# Mutating a nanobody against ComFB

The starting design was a 125-residue nanobody modelled against a mostly helical face of the competence protein ComFB from Pectinatus. All structures and binding effects described here were computed, not measured.

Target sequence: MAIQVKNCMEDFVIDLVKQVIKSYPDICTCDQCINDIVTWSLNHLPARYVNTNIGDAYTRLDIYKQEHYTDIIKIVVQAVEVVSKNPHHTKKDKQE

Starting nanobody: QVQLQESGGGLVQAGGSLRLSCAASGRRLSIIYMGWYRQAPGKEREFVATIIVGVKPLYADSVKGRFTISRDNAKNTVYLQMNSLKPEDTAVYYCAAMALLFDSSGRRTGYEEYWGQGTQVTVSS

Predicted starting complex, target first:
């Protein structure tokens, strides 16, 4: 038996963060900072878990994205503001 | 300060076309996204289309295939080409944008969401 449940906001938020950070000339975009931005964003958005065995689950997710697109972007922008001012990485992560 | 100016609305017969424009003006800004919403009399405002920096556009299902959003980044202007218009498309269409704001030294000072005043689209039978 395979359990097939996924938070489908993860891929969407990752793609948005990658595009939104291009508008910021003055922030750290190392992997750790990007992961922090994605994590903060996801923790401030409702999770949208889908059963991938159900055919209309992705249609409902697309409707949610359409209805809340502006709010999702606003949360991503807030995440960038928060993380860029207080990075959680160490300088060791930048030396390699 | 950012201002959004819509244009291109009007009266059109069903099956016709209109092209809306929304220009964002202001100094020292970077537009993250622009989009269109609409509100018919007695109804809540609803999403129509949006475009984010370098990403394919997103459309409401009710307009998919009939409307096309595009952006001229050099002019900070978004367009909505509306084809095959129907009476149910009658609404006030609002432009929305989110921008990063910068001071004269190039430092980021904040971010804001902006809305235009709206432009009327009326589709007659």
């Amino acid at each position: 038996m395979a359990i097939q449940v996924k938070n489908c906001m993860e891929d969407f938020v990752i793609d948005l963060v990658k595009q939104v950070i291009k508008s910021y000339p003055d922030i750290c975009t190392c992997d750790q900072c990007i992961n922090d931005i994605v994590t903060w964003s996801l923790n401030h958005l409702p999770a949208r878990y889908v059963n991938t065995n159900i055919g209309d689950a992705y249609t409902r997710l697309d409707i949610y994205k359409q209805e809340h697109y502006t709010d999702i972007i606003k949360i991503v922008v807030q995440a960038v503001e928060v993380v860029s001012k207080n990075p959680h990485h160490t300088k060791k992560d930048k030396q390699e | 300060q950012v201002q959004l100016q819509e244009s291109g609305g009007g009266l059109v017969q069903a099956g016709g076309s209109l092209r809306l424009s929304c220009a964002a003006s202001g100094r020292r800004l970077s537009i993250i996204y622009m989009g269109w919403y609409r509100q018919a009399p007695g109804k809540e405002r609803e999403f129509v289309a949006t475009i984010i920096v370098g990403v394919k556009p997103l459309y409401a299902d009710s307009v998919k295939g009939r409307f096309t959003i595009s952006r001229d980044n050099a002019k900070n202007t978004v367009y909505l080409q509306m084809n095959s218009l129907k009476p149910e498309d009658t609404a006030v269409y609002y432009c929305a944008a989110m921008a990063l704001l910068f001071d004269s030294s190039g430092r980021r000072t904040g971010y804001e969401e902006y809305w235009g005043q709206g432009t009327q689209v009326t589709v007659s039978s």

The nanobody's CDR1 and CDR2 loops lay across the target's Gln19, Val20, Tyr69, Thr70 and Ile73, with framework residues reaching target Gln66 and Thr70. CDR3 covered the target loop around Tyr24 and the helix bearing Lys74, Val77 and Glu81. Numbering is sequential along each chain and follows no antibody scheme. Each mutant was built from, and compared with, the current lead, the best design up to that point.

## Gly54Ala/Lys56Met

Gly54Ala/Lys56Met was computed to be favorable and became the current lead. In CDR2, Lys56 had made no stable contact, whereas methionine lay against target Phe12, Asp15, Leu16 and Gln19, a partly nonpolar patch that plausibly suited it. Ala54 had no lasting partner, while the binder's Ile31 gained a backbone hydrogen bond to target Ser23. This mutant alone could not apportion the credit.

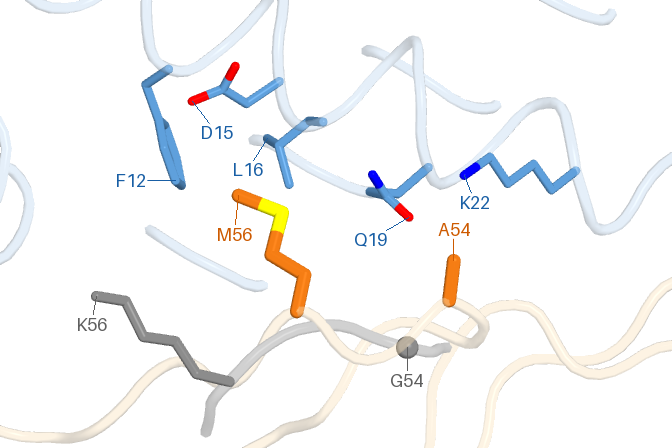
Gly54Ala/Lys56Met near target Phe12, Asp15, Leu16 and Gln19, with old side chains gray, new ones orange and target residues blue. Each close-up shows one of several predicted models, with close polar atoms joined by dashes; only those that persist from model to model count as bonds in the text.

## Leu100Ile

Leu100Ile ranked better and was carried forward. In the current lead, this CDR3 leucine had touched only target Tyr24; isoleucine also reached target Ser23. Branching closer to the backbone may have fitted this end of the helix more snugly.

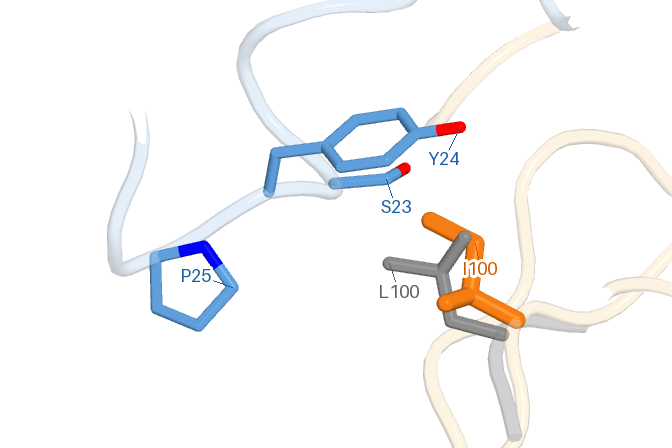
Leu100Ile beside target Ser23, Tyr24 and Pro25.

## Leu58Gly

Leu58Gly was predicted to be severely damaging. The CDR2 leucine had rested against target Phe12 and Tyr69, but glycine only grazed target Tyr64, and the nanobody shifted. Removing the side chain probably took away a hydrophobic anchor.

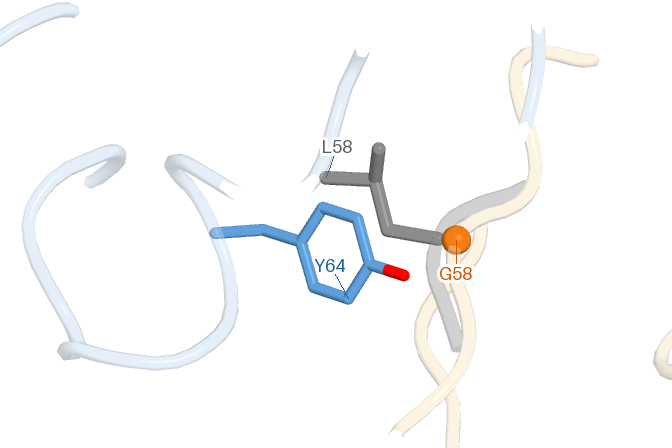
Leu58Gly near target Tyr64, with the old binder superimposed on the new pose.

## Val53Ala

Val53Ala was predicted to be tolerated, ranking about level with the current lead, which stayed in place. Both side chains met target Gln19 and Lys22, so valine's extra bulk seemed dispensable at this CDR2 position.

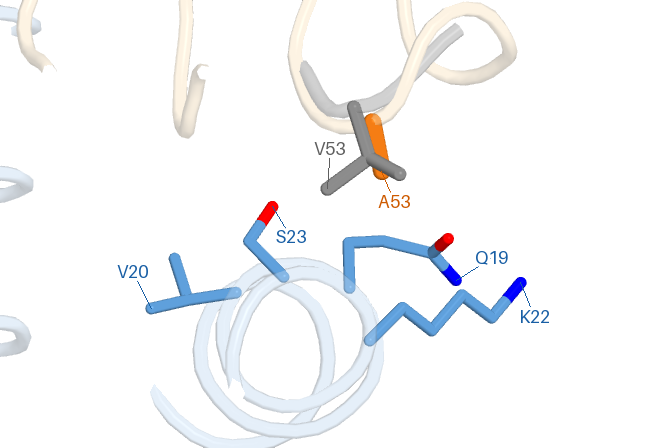
Val53Ala with target Gln19, Val20, Lys22 and Ser23.

## Ala54Gly

The predicted effect of the reversion Ala54Gly was negative, showing that alanine contributed in its own right. It had no lasting contact, and glycine merely brushed target Gln19, yet the binder's Ser30 and Ile31 lost their hydrogen bonds to target Ser23. Being less flexible, alanine may have steadied CDR2 and, indirectly, CDR1.

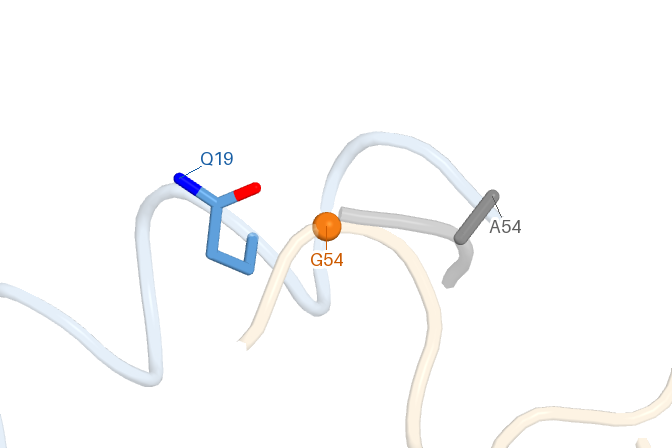
Ala54Gly near target Gln19.

## Ile32Pro

Ile32Pro ranked far worse. The CDR1 isoleucine had nestled against target Val20 and Val77; proline met target Ile73 instead, with the nanobody docked differently. Proline restricts the backbone and lacks an amide hydrogen, so it may have distorted the loop.

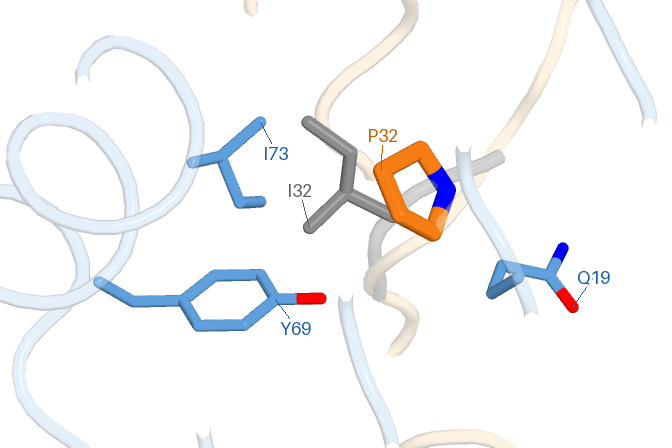
Ile32Pro with target Gln19, Tyr69 and Ile73, the old binder overlaid on the new pose.

## Pro57Thr/Leu58Gly

Pro57Thr/Leu58Gly was computed to be strongly unfavorable. The nanobody shifted, and Thr57 formed a backbone hydrogen bond to target Tyr64 where proline had lacked a partner. Position 58 again lost target Phe12 and Tyr69. Given its effect alone, Leu58Gly was the likelier cause.

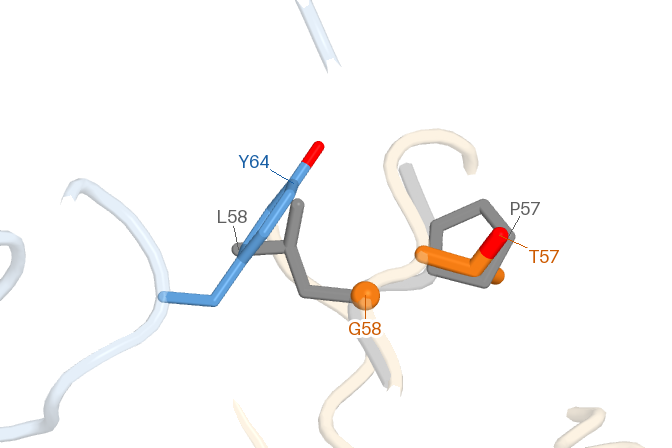
Pro57Thr/Leu58Gly near target Tyr64, with the old binder placed on the new pose.

## Leu29Phe/Met56Gly

Leu29Phe/Met56Gly had a large negative predicted effect. Neither residue at CDR1 position 29 engaged the target consistently, while Gly56 gave up methionine's contacts with target Phe12, Asp15, Leu16 and Gln19. Uncovering that patch was the simplest explanation, although phenylalanine could also have disturbed CDR1.

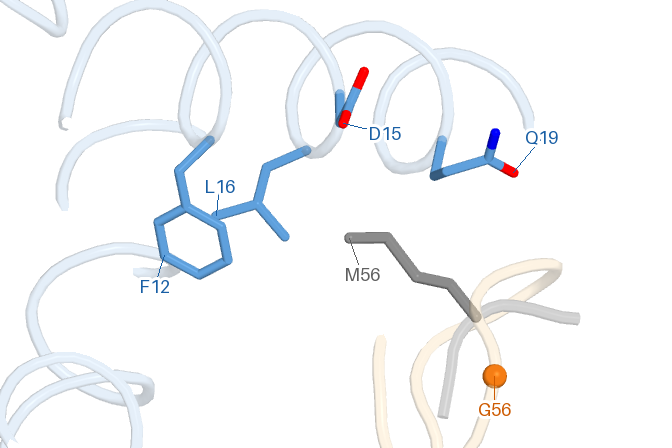
Met56Gly with target Phe12, Asp15, Leu16 and Gln19.

## Met98Asp/Arg108His

Met98Asp/Arg108His ranked far worse, and the mutant could not be placed reliably. In CDR3, Met98 had lain against target Lys74 and Val77. Arg108 had touched target Tyr24, formed salt bridges with target Asp26 and Glu81, and hydrogen-bonded to target Ser84. Burying a charged aspartate may have been costly, but the two effects could not be separated.

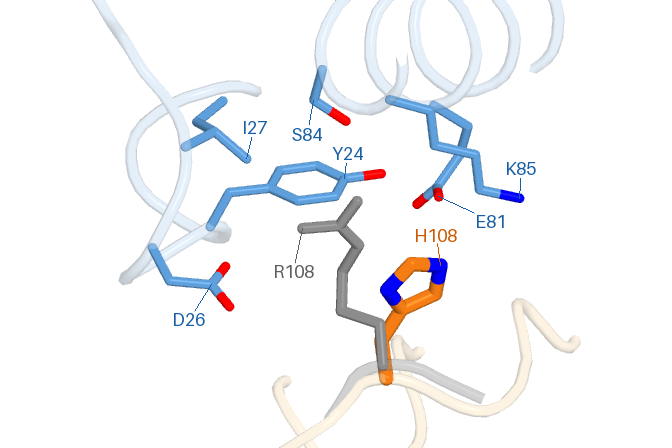
Arg108His overlaid on the earlier design's pose, near target Tyr24, Asp26, Glu81 and Ser84.

## Ser30Tyr/Ile52Leu

Ser30Tyr/Ile52Leu was predicted to be highly damaging and gave no trustworthy binding arrangement. Ser30 in CDR1 had hydrogen-bonded to the backbone of target Ser23, and Ile52 in CDR2 had sat among target Leu16, Gln19 and Ile73. Either tyrosine's bulk or leucine's different branching could have spoiled the fit.

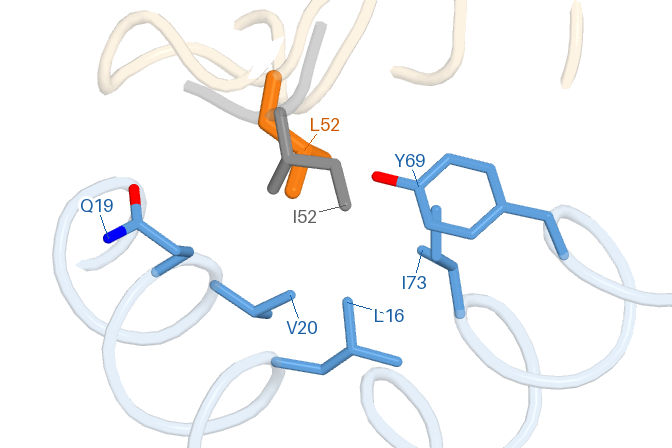
Ile52Leu among target Leu16, Gln19, Val20, Tyr69 and Ile73.

## Tyr59Ala/Arg108Leu

The predicted effect of Tyr59Ala/Arg108Leu was strongly negative. Leu108 touched target Glu81 but could not reproduce arginine's salt bridges or hydrogen bond. In CDR2, Tyr59 had only skimmed target Gln66 and Tyr69, whereas alanine made a backbone hydrogen bond to that glutamine. A greasy leucine beside acidic residues, or lost tyrosine support within the nanobody, might have been responsible.

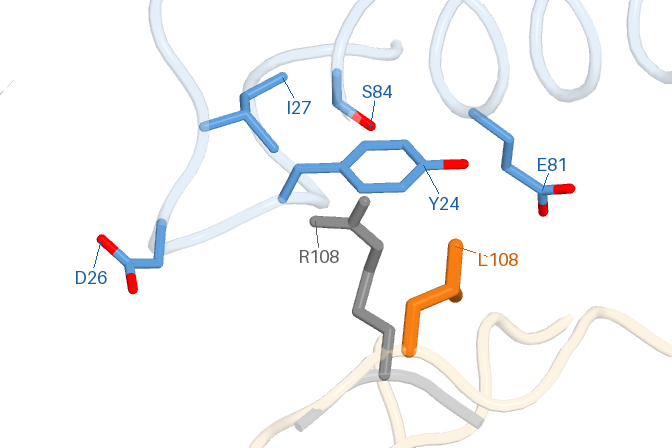
Arg108Leu with target Tyr24, Asp26, Glu81 and Ser84.

## Ile100Met

Ile100Met was computed to be very unfavorable. Methionine kept the contacts with target Ser23 and Tyr24, but the binder's Phe102 came away from target Pro25. That small change hardly explained so large a drop; perhaps the stiffer isoleucine held CDR3 in shape.

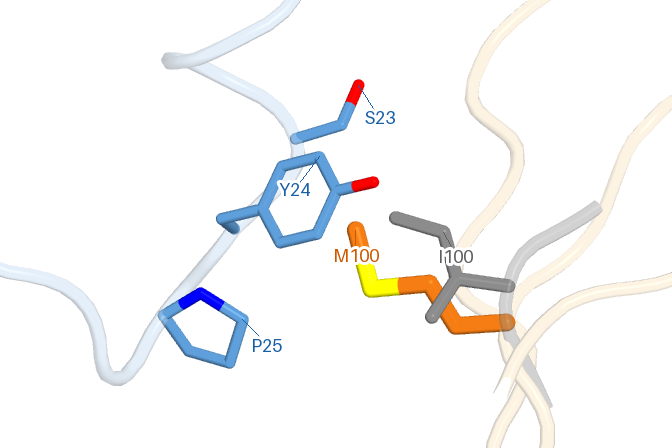
Ile100Met beside target Ser23, Tyr24 and Pro25.

## Ser30Tyr/Val53Leu

Ser30Tyr/Val53Leu ranked far worse, leaving the nanobody's placement uncertain. Ser30 had bonded to the backbone of target Ser23, and Val53 had touched target Gln19 and Lys22. Both mutations added bulk against the same helix, so either might have crowded it.

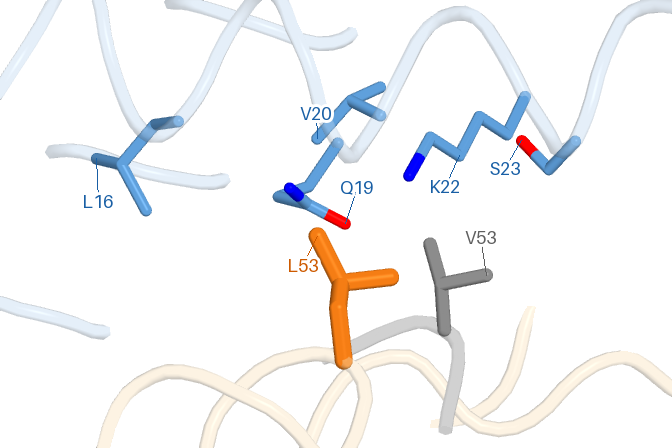
Val53Leu with target Leu16, Gln19, Val20, Lys22 and Ser23.

## Leu58Tyr

Leu58Tyr was predicted to be very damaging. Tyrosine retained target Phe12 but exchanged target Tyr69 for Tyr64, and the binder's Ile31 lost its bond to target Ser23. Together with the glycine result, this suggested a site suited to a medium-sized aliphatic side chain.

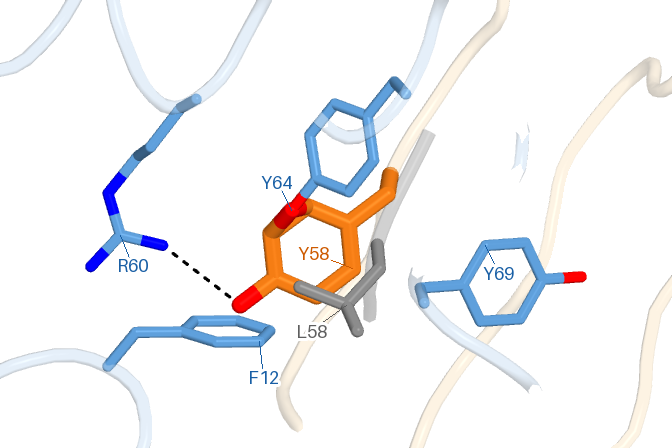
Leu58Tyr among target Phe12, Arg60, Tyr64 and Tyr69.

## Pro57Thr

On its own, Pro57Thr was predicted to be advantageous, and this mutant became the current lead. Neither residue held a target contact, so the benefit was presumably indirect, perhaps through a freer CDR2 backbone. The binder's Tyr33 gained contact with target Tyr69, and its Tyr37 switched hydrogen-bond partners from target Thr70 to Tyr69. The earlier pairing with Leu58Gly had concealed a useful mutation.

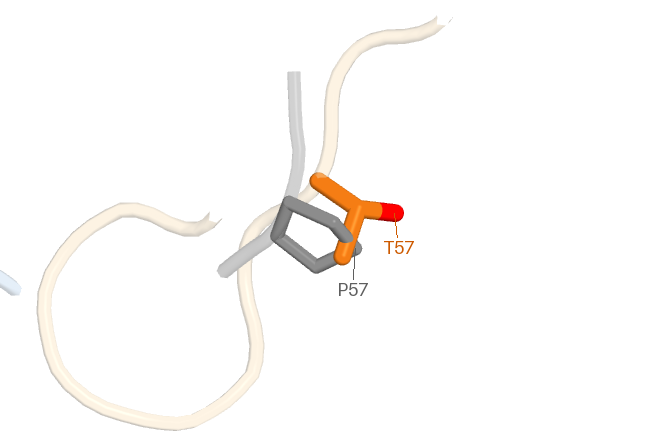
Pro57Thr, with no target residue near enough to draw.

## Val53Leu

Val53Leu alone ranked far worse than the new lead. Valine had touched target Gln19; leucine also reached target Val20, but the binder's Ser30 changed its hold on target Ser23 and Ile31 lost its bond there. Since alanine had been tolerated, position 53 appeared to have an upper size limit.

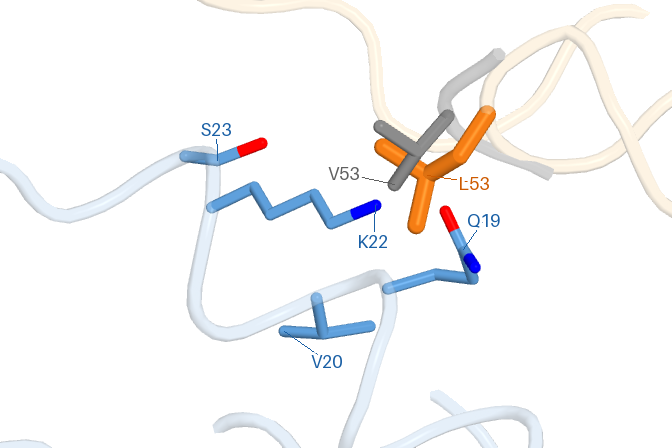
Val53Leu beside target Gln19, Val20, Lys22 and Ser23.

## Arg108Ala

Arg108Ala was computed to be roughly neutral and was not adopted. Alanine still touched target Tyr24 but lost the polar links to target Asp26, Glu81 and Ser84. Salt bridges often barely repay the cost of shedding water, which may have applied here. Losing them was therefore unlikely, by itself, to explain the earlier double mutants involving Arg108.

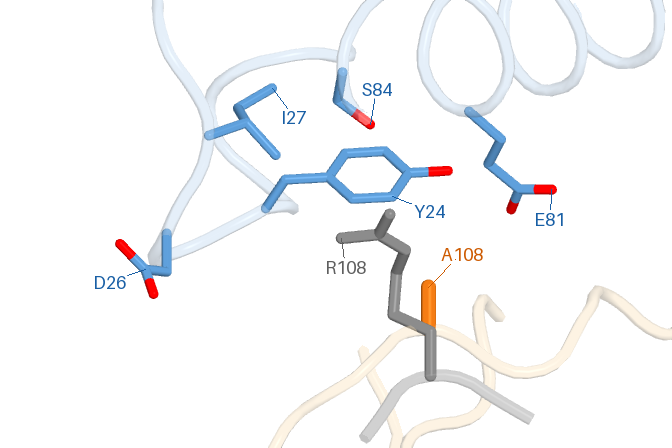
Arg108Ala with target Tyr24, Asp26, Glu81 and Ser84.

## Val55Leu

For Val55Leu, the predicted effect was negative. This CDR2 valine had brushed target Gln19, and leucine only grazed target Gln19 and Lys22, offering no local explanation. Elsewhere, the binder's Tyr33 and Tyr37 lost their contacts with target Tyr69, partly reversing the rearrangement that accompanied Pro57Thr.

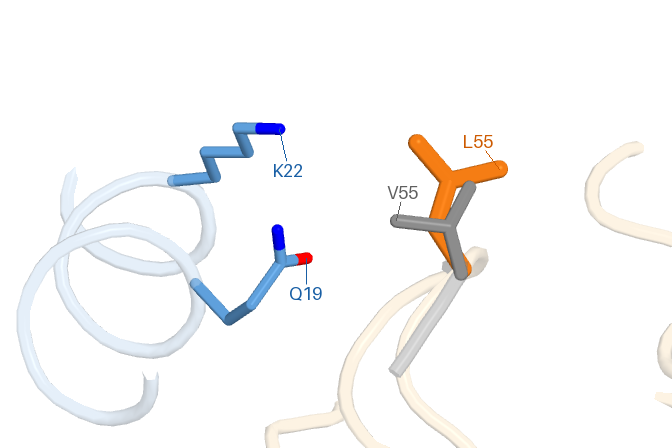
Val55Leu near target Gln19 and Lys22.

## Glu113Trp

Glu113Trp was computed to be unfavorable. The CDR3 glutamate had formed a salt bridge with target Lys74; tryptophan instead lay against target Gln66 and Tyr69 and hydrogen-bonded to target Thr70. The nanobody shifted and lost CDR1 contacts with target Ser23, suggesting that the large ring was accommodated at their expense.

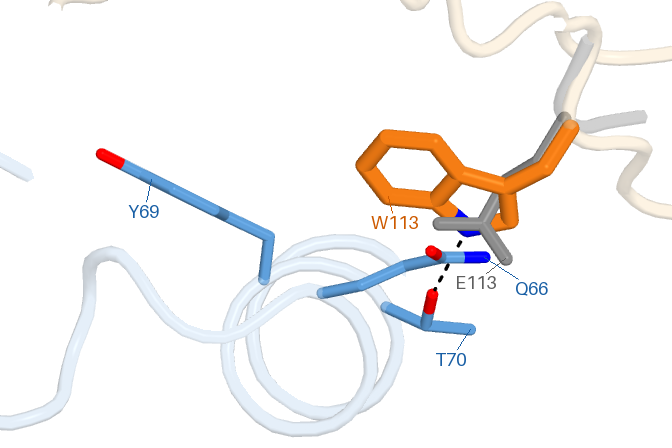
Glu113Trp with target Gln66, Tyr69 and Thr70, the old binder superimposed on the new pose.

## The final design: Gly54Ala/Lys56Met/Pro57Thr/Leu100Ile

The best design carried Gly54Ala/Lys56Met/Pro57Thr/Leu100Ile. It ranked far better than the start, and its interface was predicted with moderate confidence.

Final sequence: QVQLQESGGGLVQAGGSLRLSCAASGRRLSIIYMGWYRQAPGKEREFVATIIVAVMTLYADSVKGRFTISRDNAKNTVYLQMNSLKPEDTAVYYCAAMAILFDSSGRRTGYEEYWGQGTQVTVSS

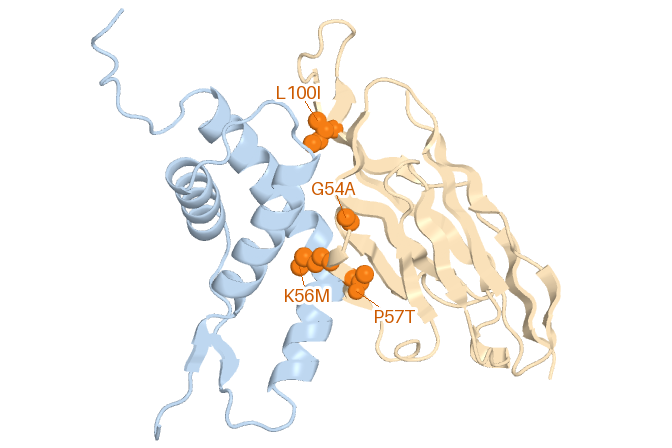
The final complex, with the target pale blue, the binder pale orange and the side chains of Gly54Ala/Lys56Met/Pro57Thr/Leu100Ile as orange spheres.

## What the predictions favored

The predictions favored closely fitted nonpolar side chains on the target's helices: Met56 over target Phe12 and Leu16, Leu58 against target Tyr69, and Ile32 and Ile52 against target Ile73, although positions 52 and 56 were never mutated alone. Beside target Tyr24, position 100 did best with isoleucine. Away from direct contact, Ala54 outranked glycine and Thr57 outranked proline.

The favored polar contacts were the hydrogen bonds from Ser30 and Ile31 to target Ser23 and from Tyr37 to target Tyr69, along with an acidic Glu113 facing target Lys74. The salt bridges of Arg108 appeared optional.

On the binder, the predictions argued for keeping position 53 small and for avoiding leucine at 55, glycine or tyrosine at 58, proline at 32, methionine at 100 and tryptophan at 113. Tyrosine at 30, glycine at 56 and aspartate at 98 also looked risky, though they appeared only in double mutants.